Changing a minibinder against a DUF5666 domain-containing protein

The target is a DUF5666 domain-containing protein from Bacteroidota: MSSPVSNRLQYDGHEKRIFQINASMSVRGNNTGSFFAFFIVKNGNSASSLDETATLMRINTTADITPVSITGTVSLNPGDFIEIWGQRVSGSGTTNLSIFSLNMSIN

The starting binder is: LPDDPDADLVVIVKDDDGDEKVFYVDLDEPTVFDAQLDNARIRVEVENGTVTIQITDMELDFALSGDERVIIARIYVN

Here is the predicted structure of the unmutated complex.
């Protein structure tokens, strides 16, 4: 049994609409020194990422669960979708990023 | 394509075991969705035109190297 699309919020309205998006997560990394960015991406295209929504975090501890928040406004047409991405933006080797919760509001 | 053409938003949450839940949201209809996956509890609330998504009791582990990315959540505007 296949699923249509995973981990997406798809807008199905008839008109262009502006959405306010707030999200918070609890995260932990397994090594120190890496920088991560968390941001909103429209339609899976990193060139359309909303840089003004980006939150940067350096992993400073491997023991603590750290809160991360994203807030932003996005204009969407019917058929558009948004995603919340986490991306390592600097560091070497492999970093495990653990996510323990997500709380998100869209209006 | 969403199966409910009257929905305003389609919320799709997939855990790291490949299980997923899909919620068809009408922004004008107050409601609460509550779902349990093996390693996550999902609550979606609709009230006063606001959708709140809470995912708890979870642990998603991603191994990332270089500039690899992970998709944490996806919201489809219908």
């Amino acid at each position: 049994m296949s699923s249509p699309v995973s981990n997406r919020l798809q807008y199905d309205g008839h008109e262009k609409r502006i959405f306010q998006i707030n999200a918070s997560m609890s995260v932990r990394g397994n090594n120190t020194g890496s920088f991560f960015a968390f941001f909103i991406v429209k339609n899976g295209n990193s060139a359309s990422s909303l840089d003004e929504t980006a939150t940067l975090m350096r992993i400073n501890t491997t023991a603590d669960i750290t809160p991360v928040s994203i807030t932003g406004t996005v204009s969407l047409n019917p058929g558009d979708f948004i995603e919340i991405w986490g991306q390592r933006v600097s560091g070497s080797g492999t970093t495990n990023l653990s996510i323990f919760s997500l709380n998100m509001s869209i209006n | 394509l969403p199966d409910d053409p009257d929905a305003d938003l389609v919320v799709i949450v997939k855990d790291d075991d490949g299980d997923e839940k899909v919620f068809y949201v009408d922004l004008d209809e107050p409601t609460v969705f509550d779902a349990q996956l093996d390693n996550a509890r999902i609550r979606v609330e609709v009230e006063n035109g606001t959708v709140t998504i809470q995912i708890t009791d979870m642990e998603l582990d991603f191994a990332l190297s270089g500039d690899e990315r992970v998709i944490i959540a996806r919201i489809y505007v219908n």

All structures and binding effects here are predicted, not measured, and may be mistaken.

1. Is the D61N, L64P variant predicted to bind more strongly or more weakly than the starting design? More strongly, and it becomes the working design. Binder residue 61 gives up a hydrogen bond to target S98, and loop residue 64 moves from target F36 and L97 to G93. The strand between them and binder D57 shifts along the target: binder M58 trades side-chain packing for a backbone bond with target I99, and binder F62 now lies against target F36 and L97. This new alignment may explain the gain, though neither change is tested alone.

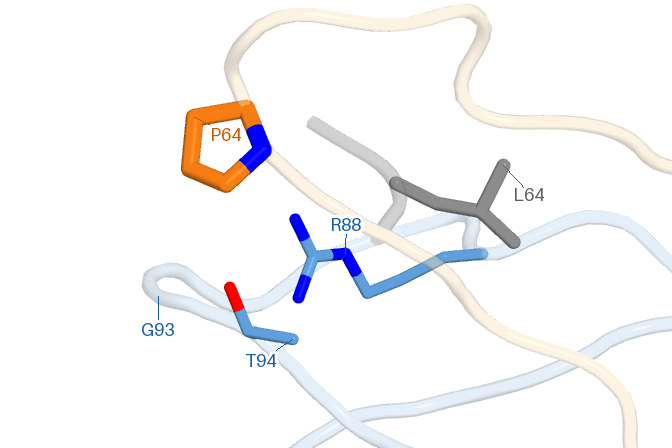
L64P near target R88, G93 and T94, with the old binder laid onto the new pose, the old side chain gray, the new one orange and target residues blue. The close-ups each come from a single predicted structure, whose polar contacts are dashed; a bond that most other predictions lack is treated as absent in the text.

2. Weaker or stronger in the model: the binder with L9D and F62W? Weaker. Binder L9 rests against target F19, while the charged aspartate finds no lasting partner. Binder W62 keeps the phenylalanine's contacts, including target F36, R88 and L97, and adds packing against T95. The lost hydrophobic contact is a plausible cause, but the larger ring could also fit less well.

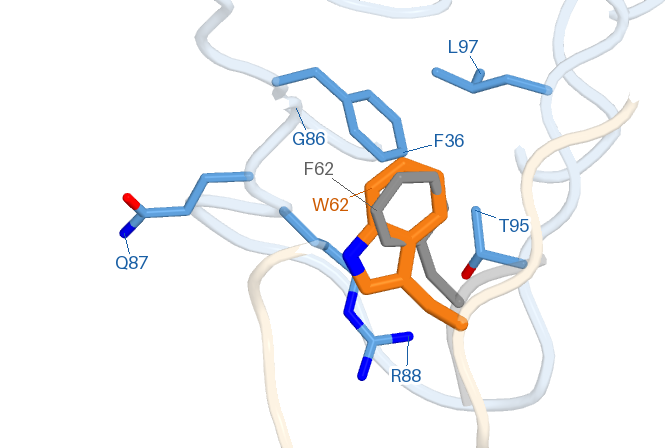
F62W among target F36, G86, Q87, R88, T95 and L97.

3. In terms of predicted binding, is the N61S, A63D variant an improvement or a regression over the working design? Neither; it performs on par and is not kept. Binder S61 forms a hydrogen bond to target N96, which the asparagine only grazed. D63, like the alanine, merely brushes target R88 and T94, forming no salt bridge with the arginine.

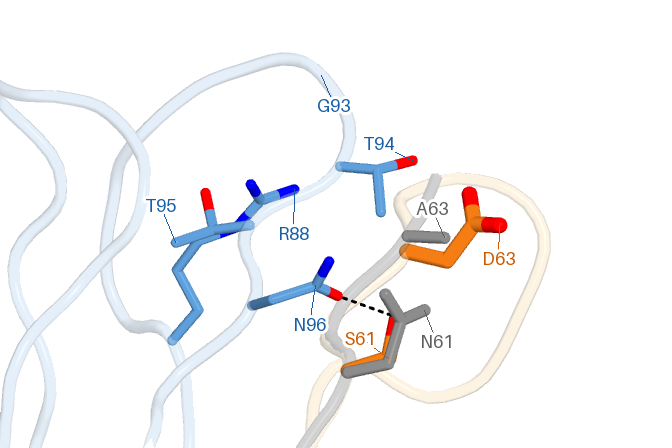
N61S and A63D beside target R88, T94, T95 and N96.

4. Is the E59Q variant expected to be a stronger or weaker binder than the working design? Neither, about level with it. At this binder strand position, glutamate and glutamine both lie against target S98 and hydrogen-bond to it. A serine hydroxyl can pair with either, so the negative charge appears dispensable.

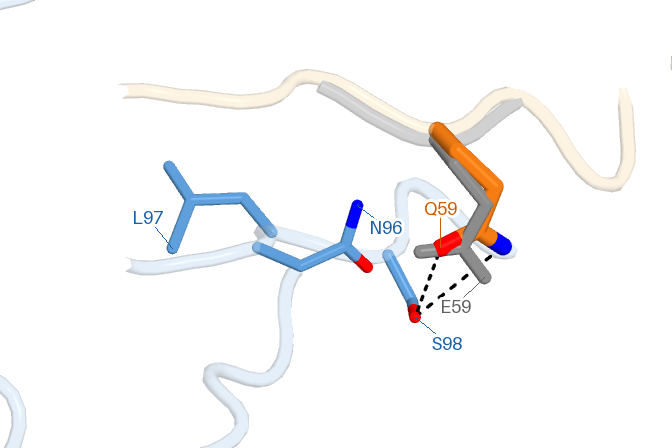
E59Q near target N96, L97 and S98.

5. Weaker or stronger, as computed: the binder with T52E? Neither. Binder T52 only skims the target strand at N103, M104 and S105, and the longer, charged glutamate does the same. With so little contact, there is probably little to gain or lose.

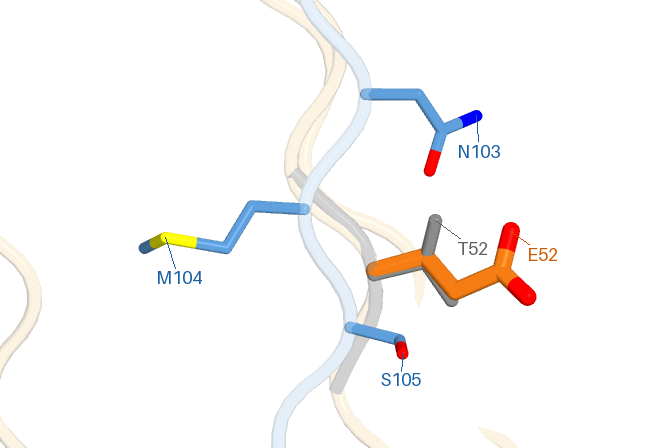
T52E opposite target N103, M104 and S105.

6. For modelled binding, is the T56I, V77F variant an improvement or a regression? An improvement, and both changes enter the working design. Binder I56 settles against target S101, which the threonine hardly reached. At the end of the binder's last strand, F77 keeps the valine's contacts with target F19, L76, N77 and P78 and extends to H14 and R17. Binder D8 also picks up a hydrogen bond to target H14. Both new side chains offer more nonpolar surface, and either or both could supply the gain.

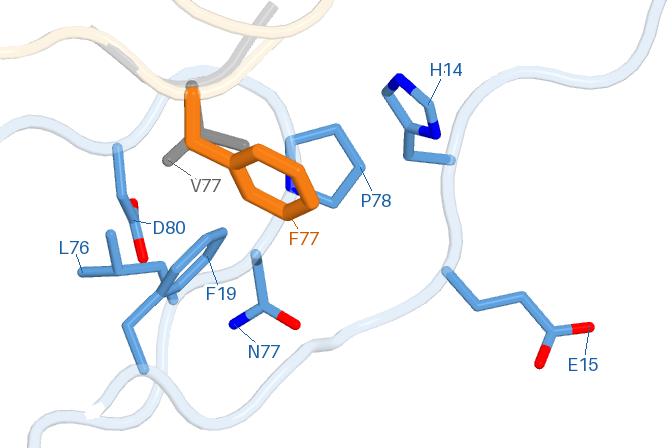
V77F among target H14, F19, L76, N77 and P78.

7. Is the D8Q, L60Q variant predicted to be stronger or weaker than the working design? Weaker. Binder Q8 drops the aspartate's hydrogen bond and packing with target H14. Binder Q60 keeps its backbone bond with target L97 but loses the leucine's packing against I99, and nearby binder F62 slips off target R88. A polar amide is probably a poor partner for isoleucine, although the two losses cannot be separated.

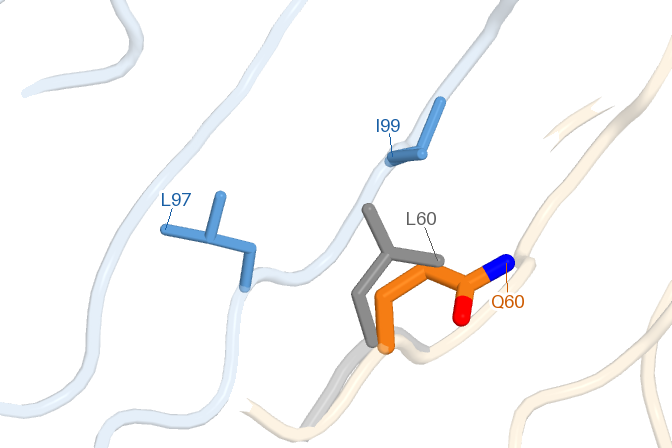
L60Q beside target L97 and I99.

8. Weaker or stronger by prediction: the binder with E68D? Neither. In this binder loop, the shorter aspartate preserves both the salt bridge and the backbone hydrogen bond with target R88, and also packs against it. Either acid seems able to reach the arginine, and E68 stays.

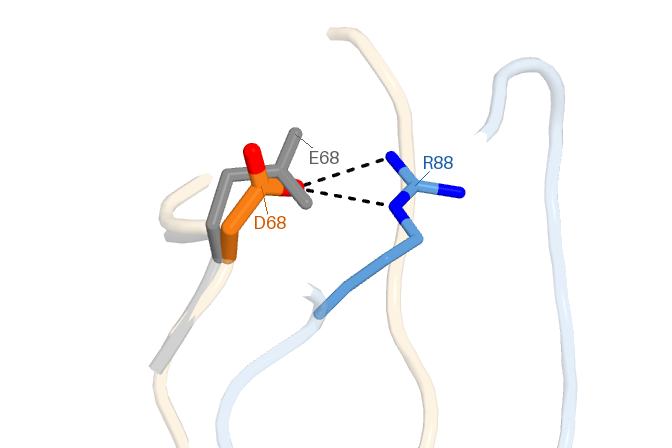
E68D next to target R88.

9. In computed binding, is the A63N variant an improvement or a regression? Neither; it matches the working design. Binder A63 sits at the fringe of the target's R88, G93 and T94. Asparagine reaches far enough to rest on T94, but this peripheral contact brings no evident benefit.

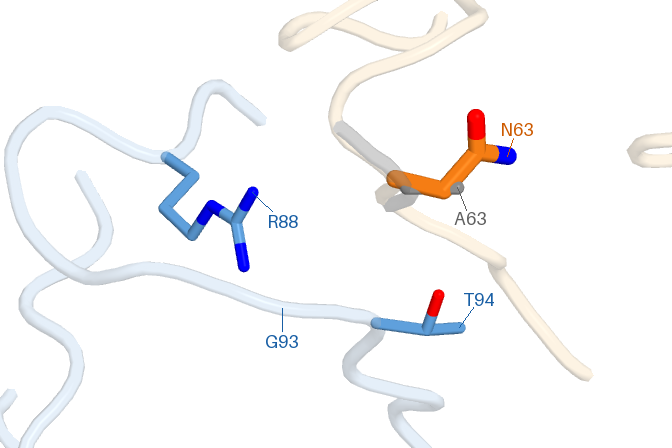
A63N near target R88, G93 and T94.

10. Is the I71W variant a stronger or weaker binder in the model? Neither, about on par with the working design. On the binder's last strand, tryptophan lies against the same target residues as isoleucine, E83 and W85, while neighboring binder I72 loses its packing on target I84. The position has room for a large ring but does not appear to reward it.

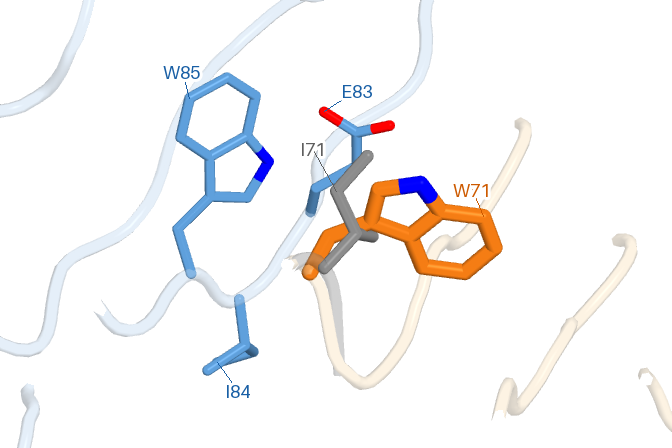
I71W beside target E83, I84 and W85.

11. Weaker or stronger, by expectation: the binder with A73I? Stronger, and A73I joins the working design. Binder A73 holds target I84 through the backbone only. Isoleucine keeps that bond and adds side-chain packing against I84 and M104, probably filling hydrophobic space that a methyl group leaves empty. Binder T50 and V51 also gain contacts with target N107 and I106. The gain comes even though binder D8 lets go of target H14 and binder I72 loses packing on target I84.

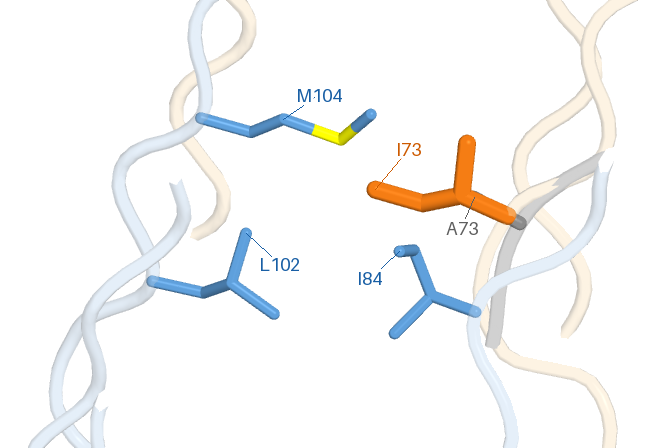
A73I near target I84, L102 and M104.

12. In terms of predicted binding, is the I56R, E59R variant an improvement or a regression? A large regression. Binder I56 packs against target S101 and binder E59 hydrogen-bonds to target S98, but with the arginines no reliable binding arrangement emerges. Long, positive side chains may disturb this closely paired strand, though without a trustworthy structure that remains a guess.

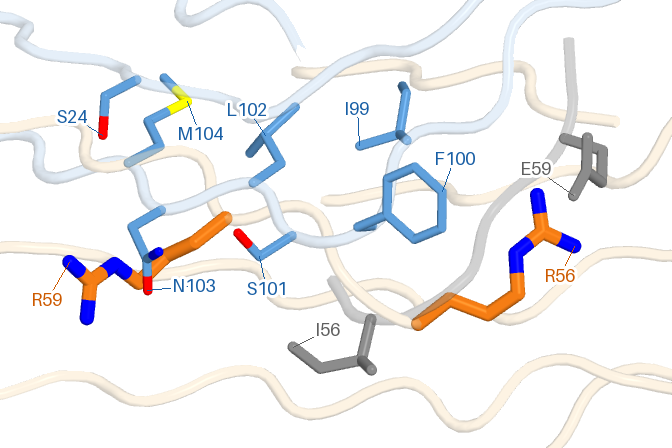
I56R and E59R laid onto the earlier design's pose, near target I99, F100, S101 and L102.

13. Is the N61K variant computed to be stronger or weaker than the working design? Neither, roughly equal. Binder K61 rests on target T94, where the asparagine makes only glancing contact with T94 through N96. Binder D8 and F77 regain contact with target H14, to no clear effect. With serine also tolerated earlier, position 61 seems open to varied polar side chains.

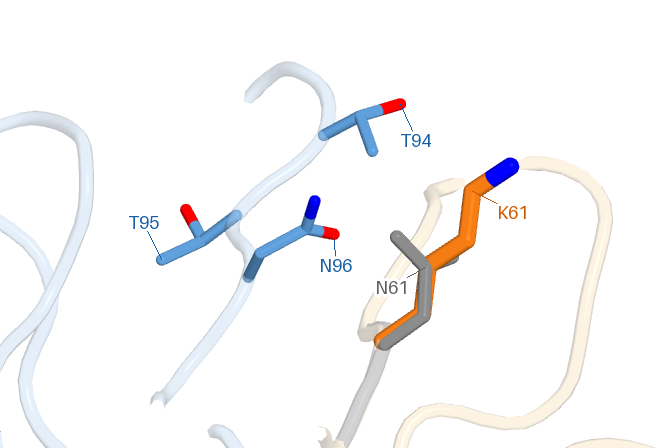
N61K beside target T94, T95 and N96.

14. Weaker or stronger in the model: the binder with I56D and R69T? Much weaker, and the binder docks differently. Binder D56 has no stable contact in place of the isoleucine's with target S101. Binder R69 lies along target W85 and hydrogen-bonds to Q87, whereas T69 ends up paired with the backbone of target F100. Removing both side-chain contacts may undermine the original arrangement, but the blame cannot be divided.

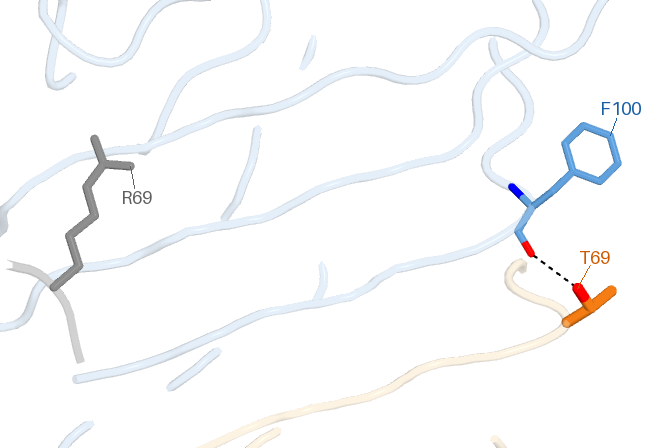
R69T near target F100, with the old binder laid onto the new pose.

15. For expected binding, is the L9T, F62T variant an improvement or a regression? A large regression. Binder T9 loses the leucine's hold on target F19. Binder T62 still touches target F36 and hydrogen-bonds to the T95 backbone, but no longer reaches G86, Q87, R88 or L97. A small polar residue likely leaves the ring's pocket underfilled, with the loss at position 9 possibly adding to the cost.

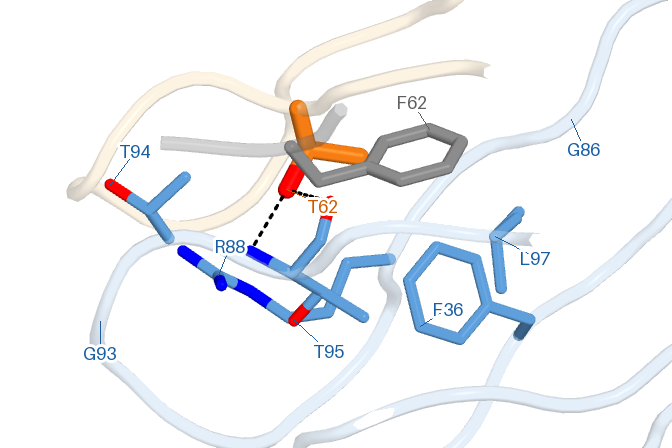
F62T among target F36, G86, R88, T95 and L97.

16. Is the L60I, E68P variant predicted to bind more strongly or more weakly? Neither, about on par with the working design. Binder I60 keeps the leucine's packing against target I99, as suits a similarly hydrophobic residue. Binder P68 keeps its backbone bond and packing with target R88 but cannot form the salt bridge. That charge pair therefore looks optional, unless other contacts, such as those regained at target H14, make up for it.

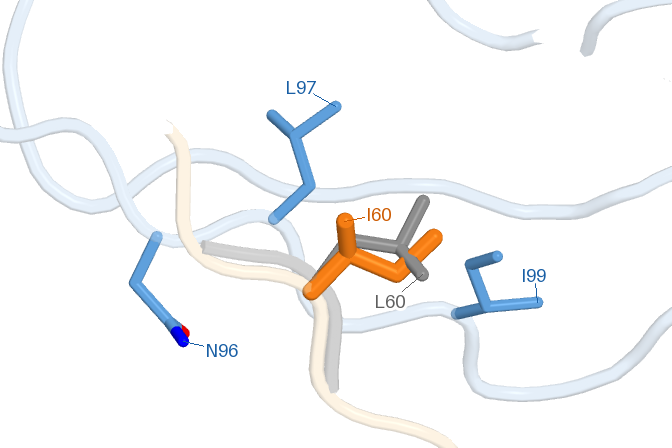
L60I near target N96, L97 and I99.

17. Weaker or stronger, as modelled: the binder with R69K? Neither. Binder K69 lies along target W85 and Q87 as the arginine does, without the hydrogen bond to Q87. This suggests that a long side chain against the tryptophan matters more than that bond.

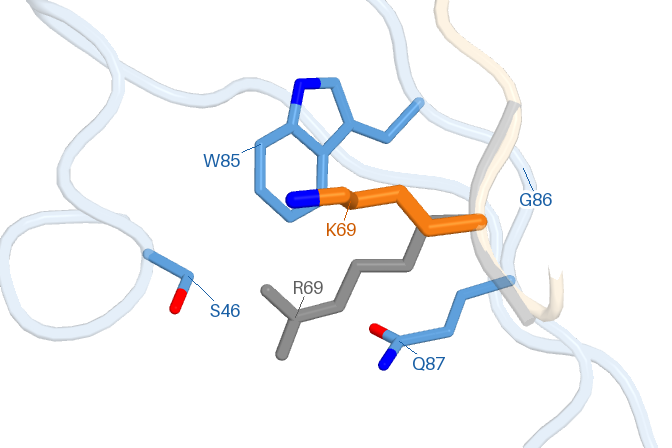
R69K beside target W85, G86 and Q87.

18. In computed binding, is the L60K, F62L variant an improvement or a regression? A regression. Binder K60 loses the packing against target I99, as glutamine did. Binder L62 stays on target F36 but falls short of G86, Q87, R88 and L97, so being hydrophobic may not suffice without the ring's reach. Both residues keep their backbone bonds, which points to lost side-chain packing at one or both sites.

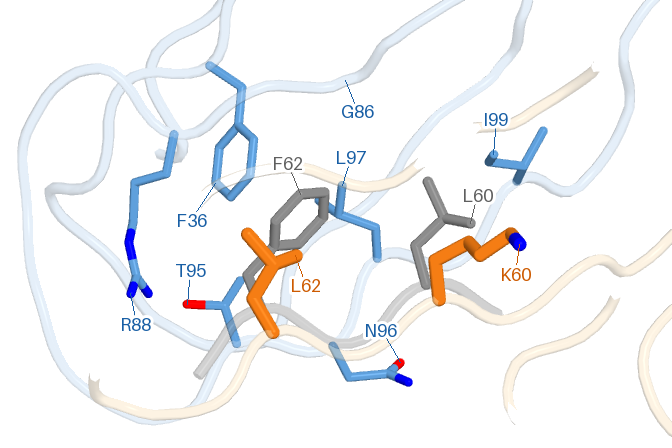
F62L and L60K near target F36, R88, L97 and I99.

19. Is the V70P, F77L variant expected to be stronger or weaker than the working design? Weaker. Binder L77 touches the same target residues as the phenylalanine, and binder P70 retains a backbone bond with target G86. Nearby, however, binder E68 loses both its backbone bond and its salt bridge with target R88. Proline lacks a backbone NH and may distort the start of this strand, though the smaller side chain at 77 could also contribute.

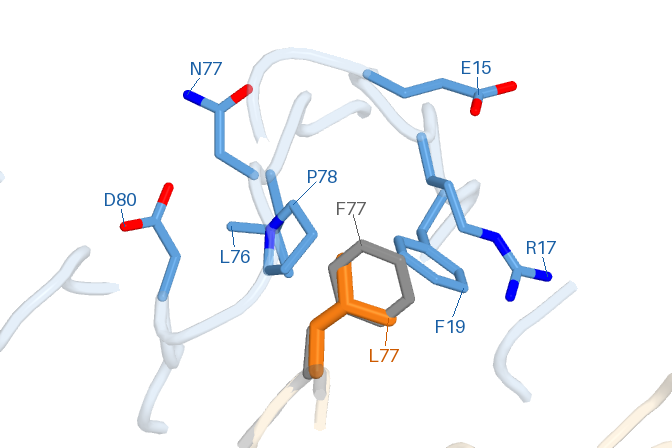
F77L among target R17, F19, L76, N77 and P78.

The best design overall is candidate 11, which carries T56I, D61N, L64P, A73I and V77F. It is predicted to bind far better than the start, with a confidently modelled interface: LPDDPDADLVVIVKDDDGDEKVFYVDLDEPTVFDAQLDNARIRVEVENGTVTIQIIDMELNFAPSGDERVIIIRIYFN

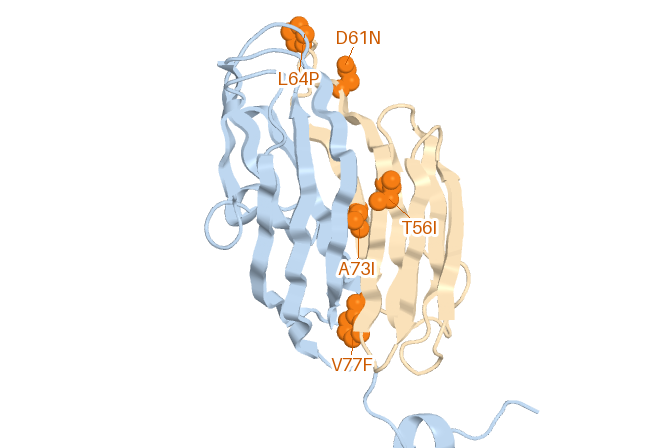
The whole final complex, with the target pale blue, the binder pale orange and the side chains that differ from the start as orange spheres.

What does this target want from a binder? The predictions favor backbone pairing along two target segments, binder 51 to 62 with target T95 to I106 and binder 68 to 77 with target G79 to R88, reinforced by hydrophobic side chains. The clearest case is isoleucine at binder 73, against target I84 and M104. Evidence from paired changes supports phenylalanine at 62 by target F36 and L97, leucine or isoleucine at 60 against target I99, isoleucine at 56 on target S101, and leucine at 9 and phenylalanine at 77 around target F19. They also favor N61 and P64 together, which accompany the shifted strand alignment.

Binder 69 takes arginine or lysine along target W85, and 59 takes glutamate or glutamine beside target S98. Binder 52, 61, 63, 68 and 71 tolerate the replacements tried after the first candidate, but extra peripheral contacts bring no predicted gain. The predictions argue against polar or charged residues at binder 9 and 60, charges at 56, smaller side chains at 62, and proline at 70, with the caution that each is tested only alongside another change.